The target is an archaeal UPF0033 domain-containing protein.

Target sequence: MKESPHILDVRGEKCPIPIKLLRDCIKEVPENEIIHLLSDDLESKYDIPALLLRLKMPPAEIQSKEFGLLFIIVNRKV

Starting minibinder sequence: TNISRREARRFIRQLQRVLGQVEDLLEEYENDPRLEGAVDILHIFQRALRIMIRVIRRDPNAVHRIRESLRNMQQFIRDLNREIARLQ

Here is the predicted structure of the unmutated complex.
């Protein structure tokens, strides 16, 4: 059981920074661990799911927050 | 400030030119393992550019929030072309 998720806070960043940083994070975080990506960029709701699909990963759970969007990402291949 | 239909059309043409650059790079380098990371990003750009064009057609004022993203994509492409030149 994992004790806490990996936090990737890209609030304030614009395309392409959120997708570049997520791709790097996916390569560095151990398999099957959870990534929480925090974004306030409107393009992230399209870009993040597109990257996960391209990398053959499960879709993120997306939660609307006051700060923007929280993406809950399981770091594994499907 | 409202974006005119003429200004929106000019911006869409700019997006279409960048989309062409992305598509050309993907066609040539899709399978180059040295550029795997850049290719992943270019695929996201391709999808994003198509969405941006559609969004601006429905709402010209979207140019205000898309302009920075386009500048960033163009910088990424310039940097990528420099990297490709160094590899050759």
């Amino acid at each position: 059981m994992k004790e806490s998720p990996h936090i990737l806070d890209v609030r304030g960043e614009k395309c392409p920074i959120p997708i570049k940083l997520l791709r790097d994070c996916i390569k560095e975080v151990p398999e099957n661990e959870i990534i929480h990506l925090l974004s306030d960029d409107l393009e992230s709701k399209y870009d993040i799911p597109a990257l996960l699909l391209r990398l053959k990963m499960p879709p993120a759970e997306i939660q609307s927050k006051e700060f923007g969007l929280l993406f809950i990402i399981v770091n594994r291949k499907v | 400030t409202n974006i005119s239909r003429r200004e929106a059309r000019r911006f869409i043409r700019q997006l279409q030119r960048v989309l062409g650059q992305v598509e050309d790079l993907l066609e040539e380098y899709e399978n180059d393992p040295r550029l795997e990371g850049a290719v992943d990003i270019l695929h996201i750009f391709q999808r994003a550019l198509r969405i941006m064009i559609r969004v601006i057609r429905r709402d010209p004022n979207a140019v205000h929030r898309i302009r920075e993203s386009l500048r960033n994509m163009q910088q990424f492409i310039r940097d990528l072309n420099r990297e490709i030149a160094r590899l050759q």

All structures and effects on binding described here are a model's predictions, plausible but not measured.

## Design 1

The binder receives valine in place of Glu36, glutamate in place of Ser69 and tyrosine in place of Phe76. Predicted binding is greatly reduced, and the starting sequence remains the reference. Originally, Glu36 grazes target Arg23, Ser69 hydrogen-bonds to target Glu43, and Phe76 rests on target Lys20. The variant cannot be placed reliably. Repulsion between Glu69 and target Glu43 is plausible, but the substitutions are not tested separately.

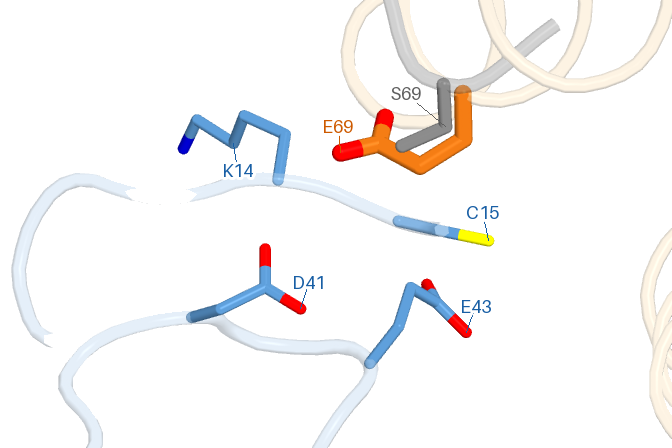
Glutamate (orange) in place of binder Ser69 (gray), with target Lys14, Cys15, Asp41 and Glu43 (blue). Dashes in these pictures mark polar contacts in a single prediction; only those that persist from model to model count as bonds in the text.

## Design 2

Arginine in place of Ile51, in binder helix 2, is predicted to stabilize the complex. Isoleucine only packs against target Tyr46. Arginine keeps that contact and adds salt bridges to target Glu43 and Asp47. Pairing with this acidic patch presumably outweighs the loss of binder Ser69's hydrogen bond to target Glu43 and binder Asn72's packing against target Cys15. This design becomes the reference.

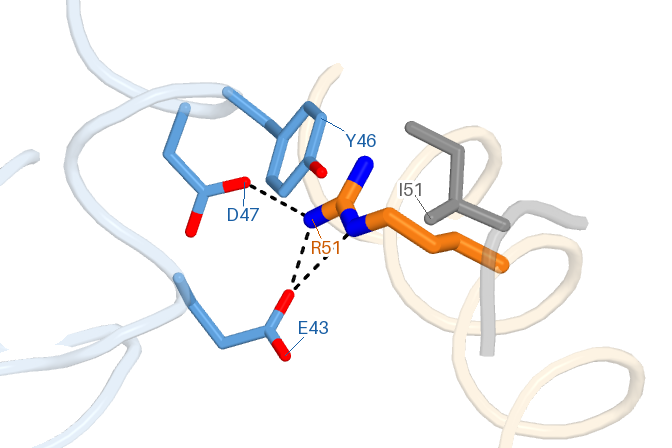
Arginine in place of binder Ile51, with target Glu43, Tyr46 and Asp47.

## Design 3

With lysine in place of Arg51, the binder scores below the reference. Lysine preserves the contacts with target Glu43 and Tyr46 but not the salt bridge to Asp47, suggesting that arginine's broad guanidinium group spans the carboxylates better. Binder Ile41 and Arg65 also lose contact with target Lys20 and Leu42, respectively. Arg51 stays.

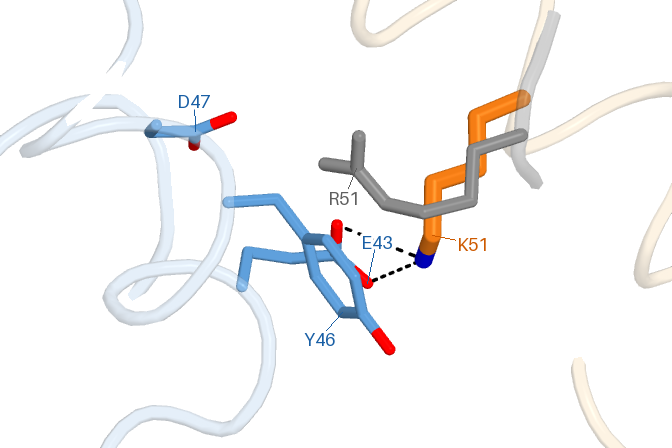
Lysine in place of binder Arg51, with target Glu43, Tyr46 and Asp47.

## Design 4

Binder helix 2 takes glutamate in place of Asp40, tyrosine in place of His43 and threonine in place of Ile44. Predicted affinity decreases sharply, and none is kept. In the reference, Asp40 forms salt bridges with target Arg23 and Arg54, His43 hydrogen-bonds to that same Arg54, and Ile44 nestles among target Ile19, Asp47, Ala50 and Leu51. No dependable binding mode emerges for the variant. A longer acid could misalign the salt bridges, and threonine offers less nonpolar surface, but their contributions are unresolved.

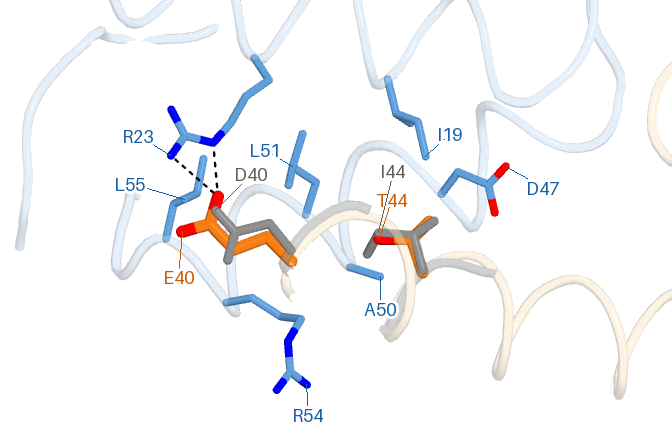
Threonine in place of binder Ile44 and glutamate in place of Asp40, with target Ile19, Arg23, Asp47, Ala50, Leu51 and Arg54.

## Design 5

Valine in place of Arg47, in binder helix 2, leaves predicted binding essentially unchanged. Arginine lies against target Ala50, whereas the shorter valine makes no lasting contact, and binder Arg65 parts from target Leu42. These contacts appear to contribute little. The reference stands.

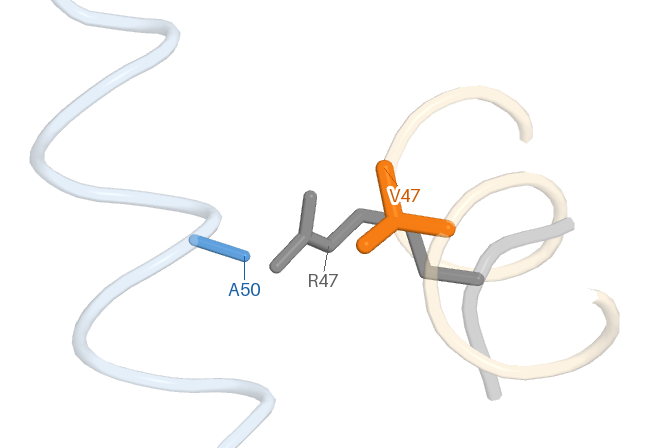
Valine in place of binder Arg47, with target Ala50.

## Design 6

A binder with asparagine in place of His43 scores about level with the reference. Asparagine still leans on target Arg54 but lacks histidine's hydrogen bond to it, so that bond seems dispensable. His43 is retained.

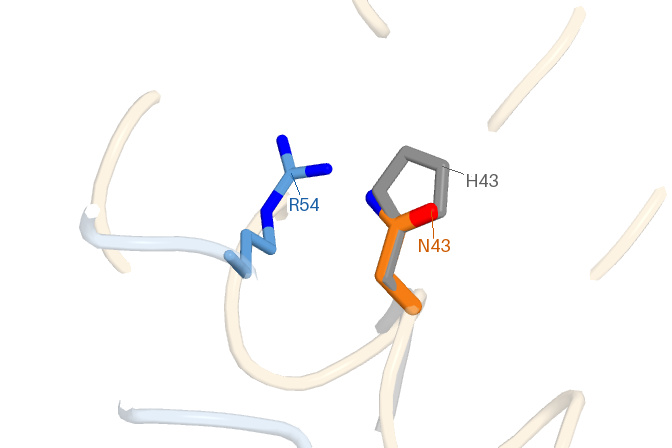
Asparagine in place of binder His43, with target Arg54.

## Design 7

Glutamine in place of binder Asp40 is predicted to destabilize the complex severely. Aspartate's packing and salt bridges with target Arg23 and Arg54 give way to a hydrogen bond to Arg23, and binder Arg47 leaves target Ala50. A neutral amide is probably a poor substitute for a negative charge between these arginines. Asp40 stays.

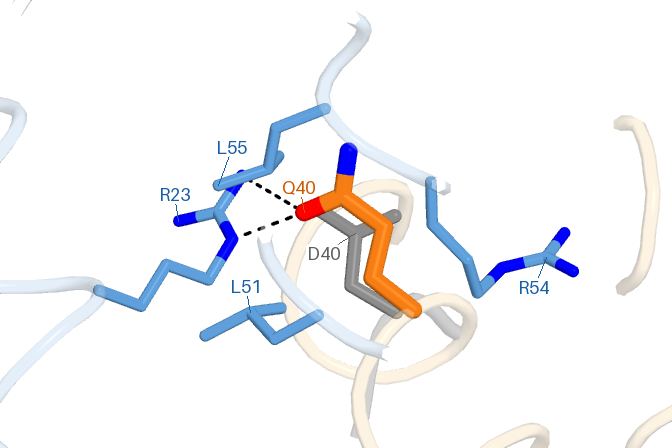
Glutamine in place of binder Asp40, with target Arg23, Leu51, Arg54 and Leu55.

## Design 8

This binder combines phenylalanine in place of Ile44, tyrosine in place of Arg51 and glutamine in place of Glu68. It scores far below the reference and is set aside. Its position on the target is uncertain, so any explanation rests on the old contacts. Phenylalanine may crowd the site around target Ile19 and Leu51, tyrosine cannot form salt bridges with target Glu43 and Asp47, and glutamine removes a negative charge beside target Lys14. Any of these could contribute.

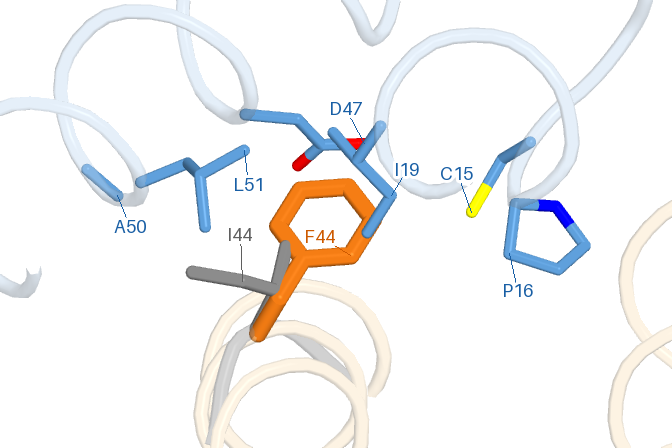
Phenylalanine in place of binder Ile44, overlaid on the reference pose, with target Cys15, Pro16, Ile19, Asp47, Ala50 and Leu51.

## Design 9

With valine in place of Ile41, in binder helix 2, predicted affinity increases. Isoleucine contacts target Ile19 and Lys20, while valine contacts Ile19 and Arg23. Binder Asn72 also gains packing against target Ile17. Trimming the side chain while keeping it branched and nonpolar may let the helices settle more snugly. This design becomes the reference.

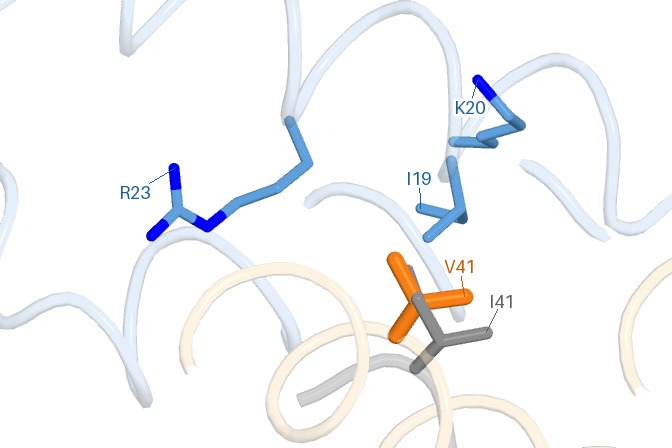
Valine in place of binder Ile41, with target Ile19, Lys20 and Arg23.

## Design 10

Histidine in place of binder Ile44 greatly reduces predicted binding. Isoleucine fills the largely nonpolar site formed by target Ile19, Asp47, Ala50 and Leu51, and with histidine the model finds no convincing arrangement of the complex. A flat, polar ring probably suits neither the shape nor the chemistry of this site. Ile44 is kept.

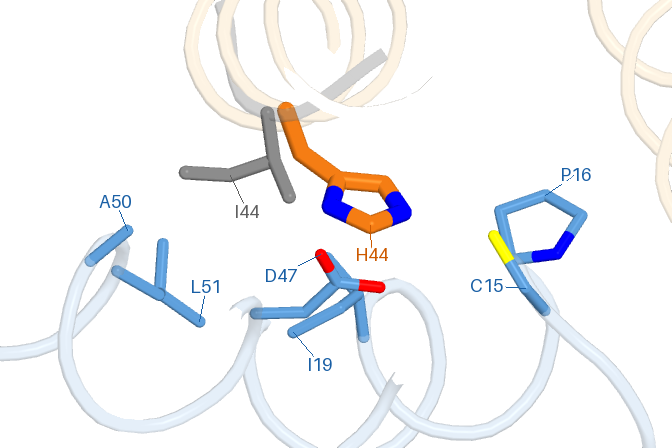
Histidine in place of binder Ile44, overlaid on the reference pose, with target Cys15, Pro16, Ile19, Asp47, Ala50 and Leu51.

## Design 11

With threonine in place of binder Asp40, predicted affinity decreases steeply. Threonine touches target Arg54 but cannot replace the salt bridges to it and Arg23. Binder Glu30 also loses its salt bridge to target Arg54, and binder Val41 separates from target Ile19 and Arg23. As with glutamine, the missing charge is the likely cause, and Asp40 remains.

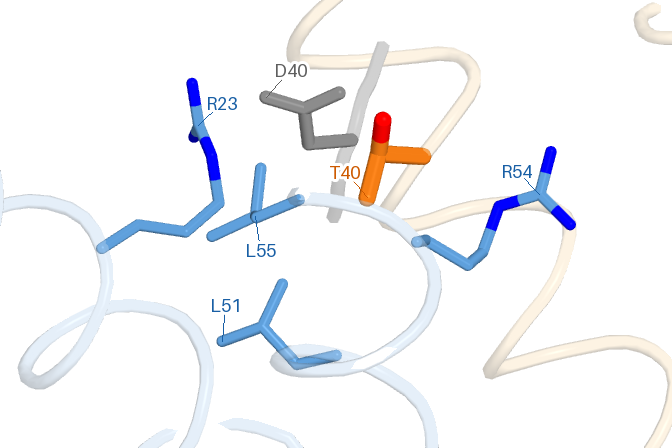
Threonine in place of binder Asp40, with target Arg23, Leu51, Arg54 and Leu55.

## Design 12

The binder receives serine in place of Gly37 and methionine in place of Phe45 in helix 2, plus tyrosine in place of Ile66 in helix 3. Together they are predicted to stabilize the complex, and all enter the reference. Serine packs against target Arg23, which glycine only brushes. Flexible methionine keeps phenylalanine's contact with target Pro16. Tyrosine, longer than isoleucine and bearing a hydroxyl, lies against target Glu43 and hydrogen-bonds to it, where Ile66 has no persistent partner.

Elsewhere, binder Val41 gains contact with target Lys20, and binder Asn72 trades packing against target Pro16 for a hydrogen bond to the backbone of target Lys14. The added contacts may explain the gain, but no single substitution can be credited.

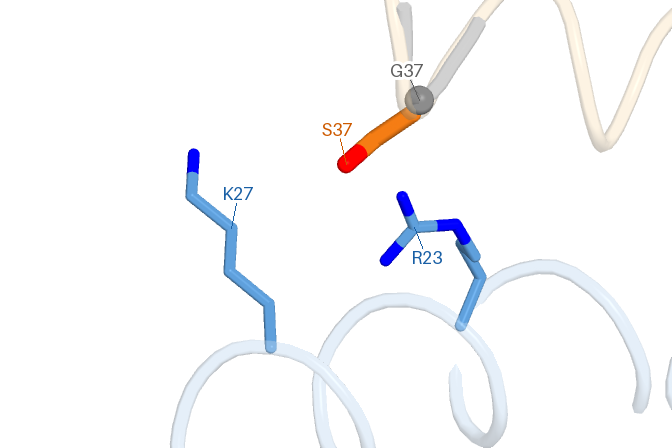
Serine in place of binder Gly37, with target Arg23 and Lys27.

## Design 13

Here the binder has tyrosine in place of His43, phenylalanine in place of Glu83 and arginine in place of Gln88. Predicted binding is about the same, and the reference stands. Tyrosine packs against target Arg54 without histidine's hydrogen bond, and binder Glu30 loses its salt bridge to that arginine, apparently at little cost. Binder positions 83, in helix 3, and 88, at the chain's end, engage the target neither before nor after.

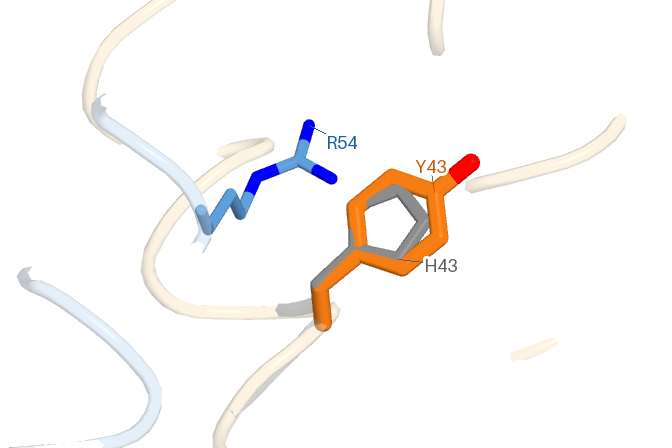
Tyrosine in place of binder His43, with target Arg54.

## Design 14

Tyrosine in place of Val39, in binder helix 2, scores on a par with the reference and is not adopted. Valine only skims target Arg54, and tyrosine finds no steady partner despite its size, suggesting a peripheral position. The salt bridge from binder Glu30 to target Arg54 again disappears.

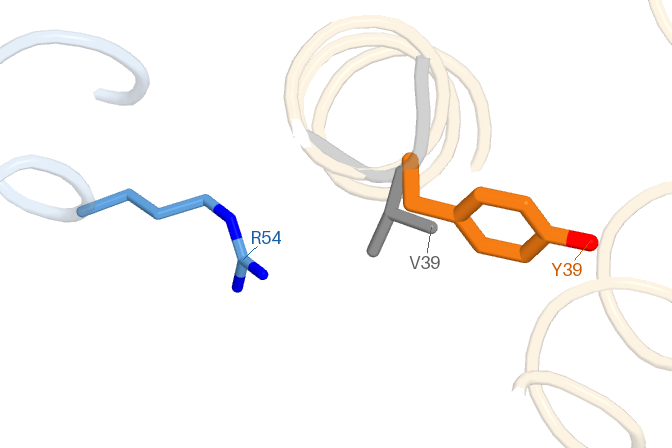
Tyrosine in place of binder Val39, with target Arg54.

## Design 15

With alanine in place of Glu30, in a binder loop, predicted affinity hardly moves. The substitution directly removes a salt bridge to target Arg54, which may matter little because binder Asp40 already pairs with that arginine. The reference keeps Glu30.

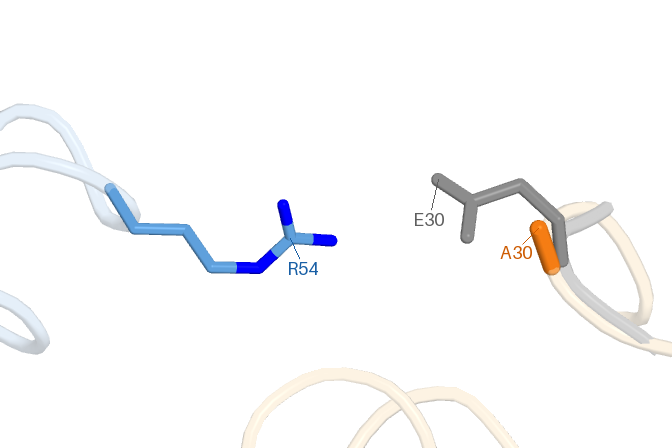
Alanine in place of binder Glu30, with target Arg54.

## Design 16

The binder carries isoleucine in place of Val18, tyrosine in place of His43 and glutamate in place of Arg82. Predicted binding is effectively unchanged, and none is carried forward. Binder positions 18 (helix 1) and 82 (helix 3) lack sustained target contacts with either side chain. Target Arg54 still packs against binder position 43 but loses the hydrogen bond there and its salt bridge with binder Glu30.

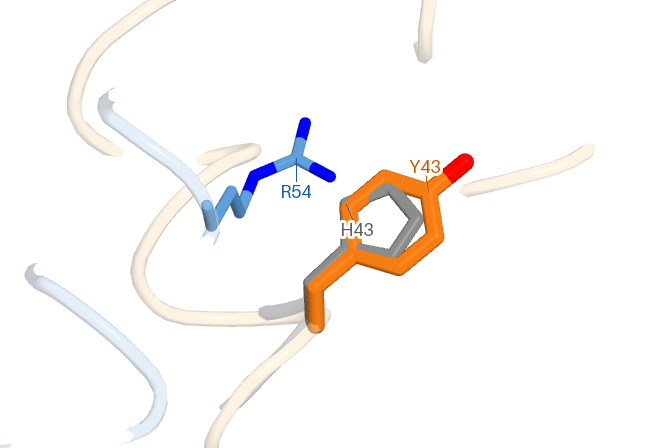
Tyrosine in place of binder His43, shown with target Arg54.

## Design 17

Tyrosine in place of binder His43, now alone, scores about the same as the reference, which is retained. Packing against target Arg54 persists, while the bonds to it from binder His43 and Glu30 are lost. This tolerance suggests that the drop in design 4 stems from the substitutions at binder position 40, 44 or both, although the surrounding sequence differs.

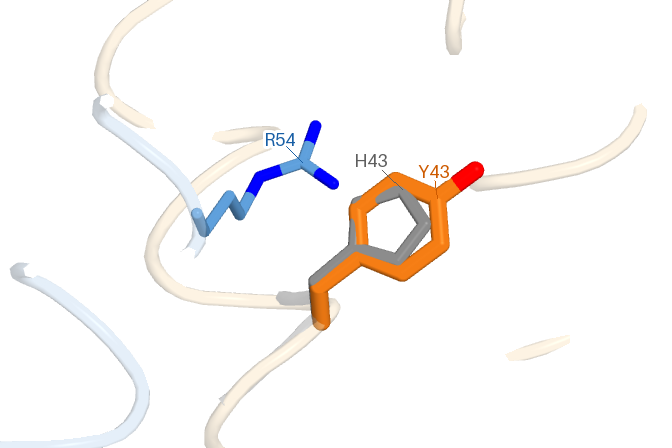
Target Arg54 and tyrosine in place of binder His43.

## What the predictions favor

Design 12 is the best overall and scores far above the start, carrying Ser37, Val41, Met45, Arg51 and Tyr66.

Final sequence: TNISRREARRFIRQLQRVLGQVEDLLEEYENDPRLESAVDVLHIMQRALRRMIRVIRRDPNAVHRYRESLRNMQQFIRDLNREIARLQ

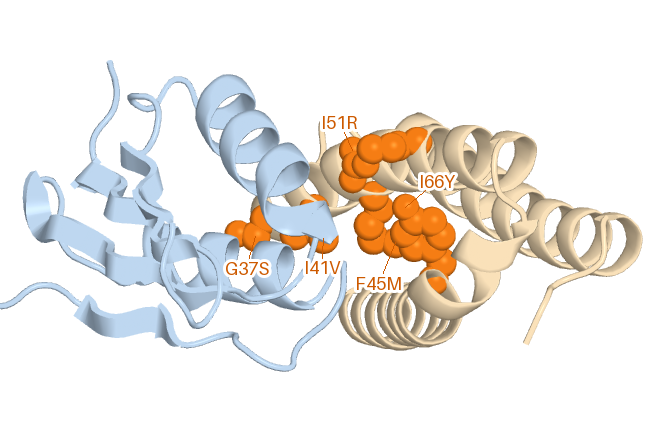
The final complex, with the target pale blue, the binder pale orange and side chains that differ from the start as orange spheres.

The predictions favor an interface built on binder helix 2, with a nonpolar center flanked by charges complementary to the target. Binder position 44 calls for an aliphatic side chain, here isoleucine, against target Ile19, Ala50 and Leu51. On one side, aspartate at binder position 40 pairs with target Arg23 and Arg54. On the other, arginine at binder position 51 spans target Glu43 and Asp47 while lying against Tyr46. Valine is preferred to isoleucine at binder position 41.

Binder Ser37, Met45 and Tyr66 are favored as a set, and in helix 3, Ser69 and Asn72 hydrogen-bond to the backbone of the target loop around Cys15. Binder positions 30, 39, 43 and 47 tolerate the single substitutions tried, so not every modelled contact needs preserving. The predictions argue against a neutral residue at binder position 40, histidine at 44, and lysine or isoleucine at 51.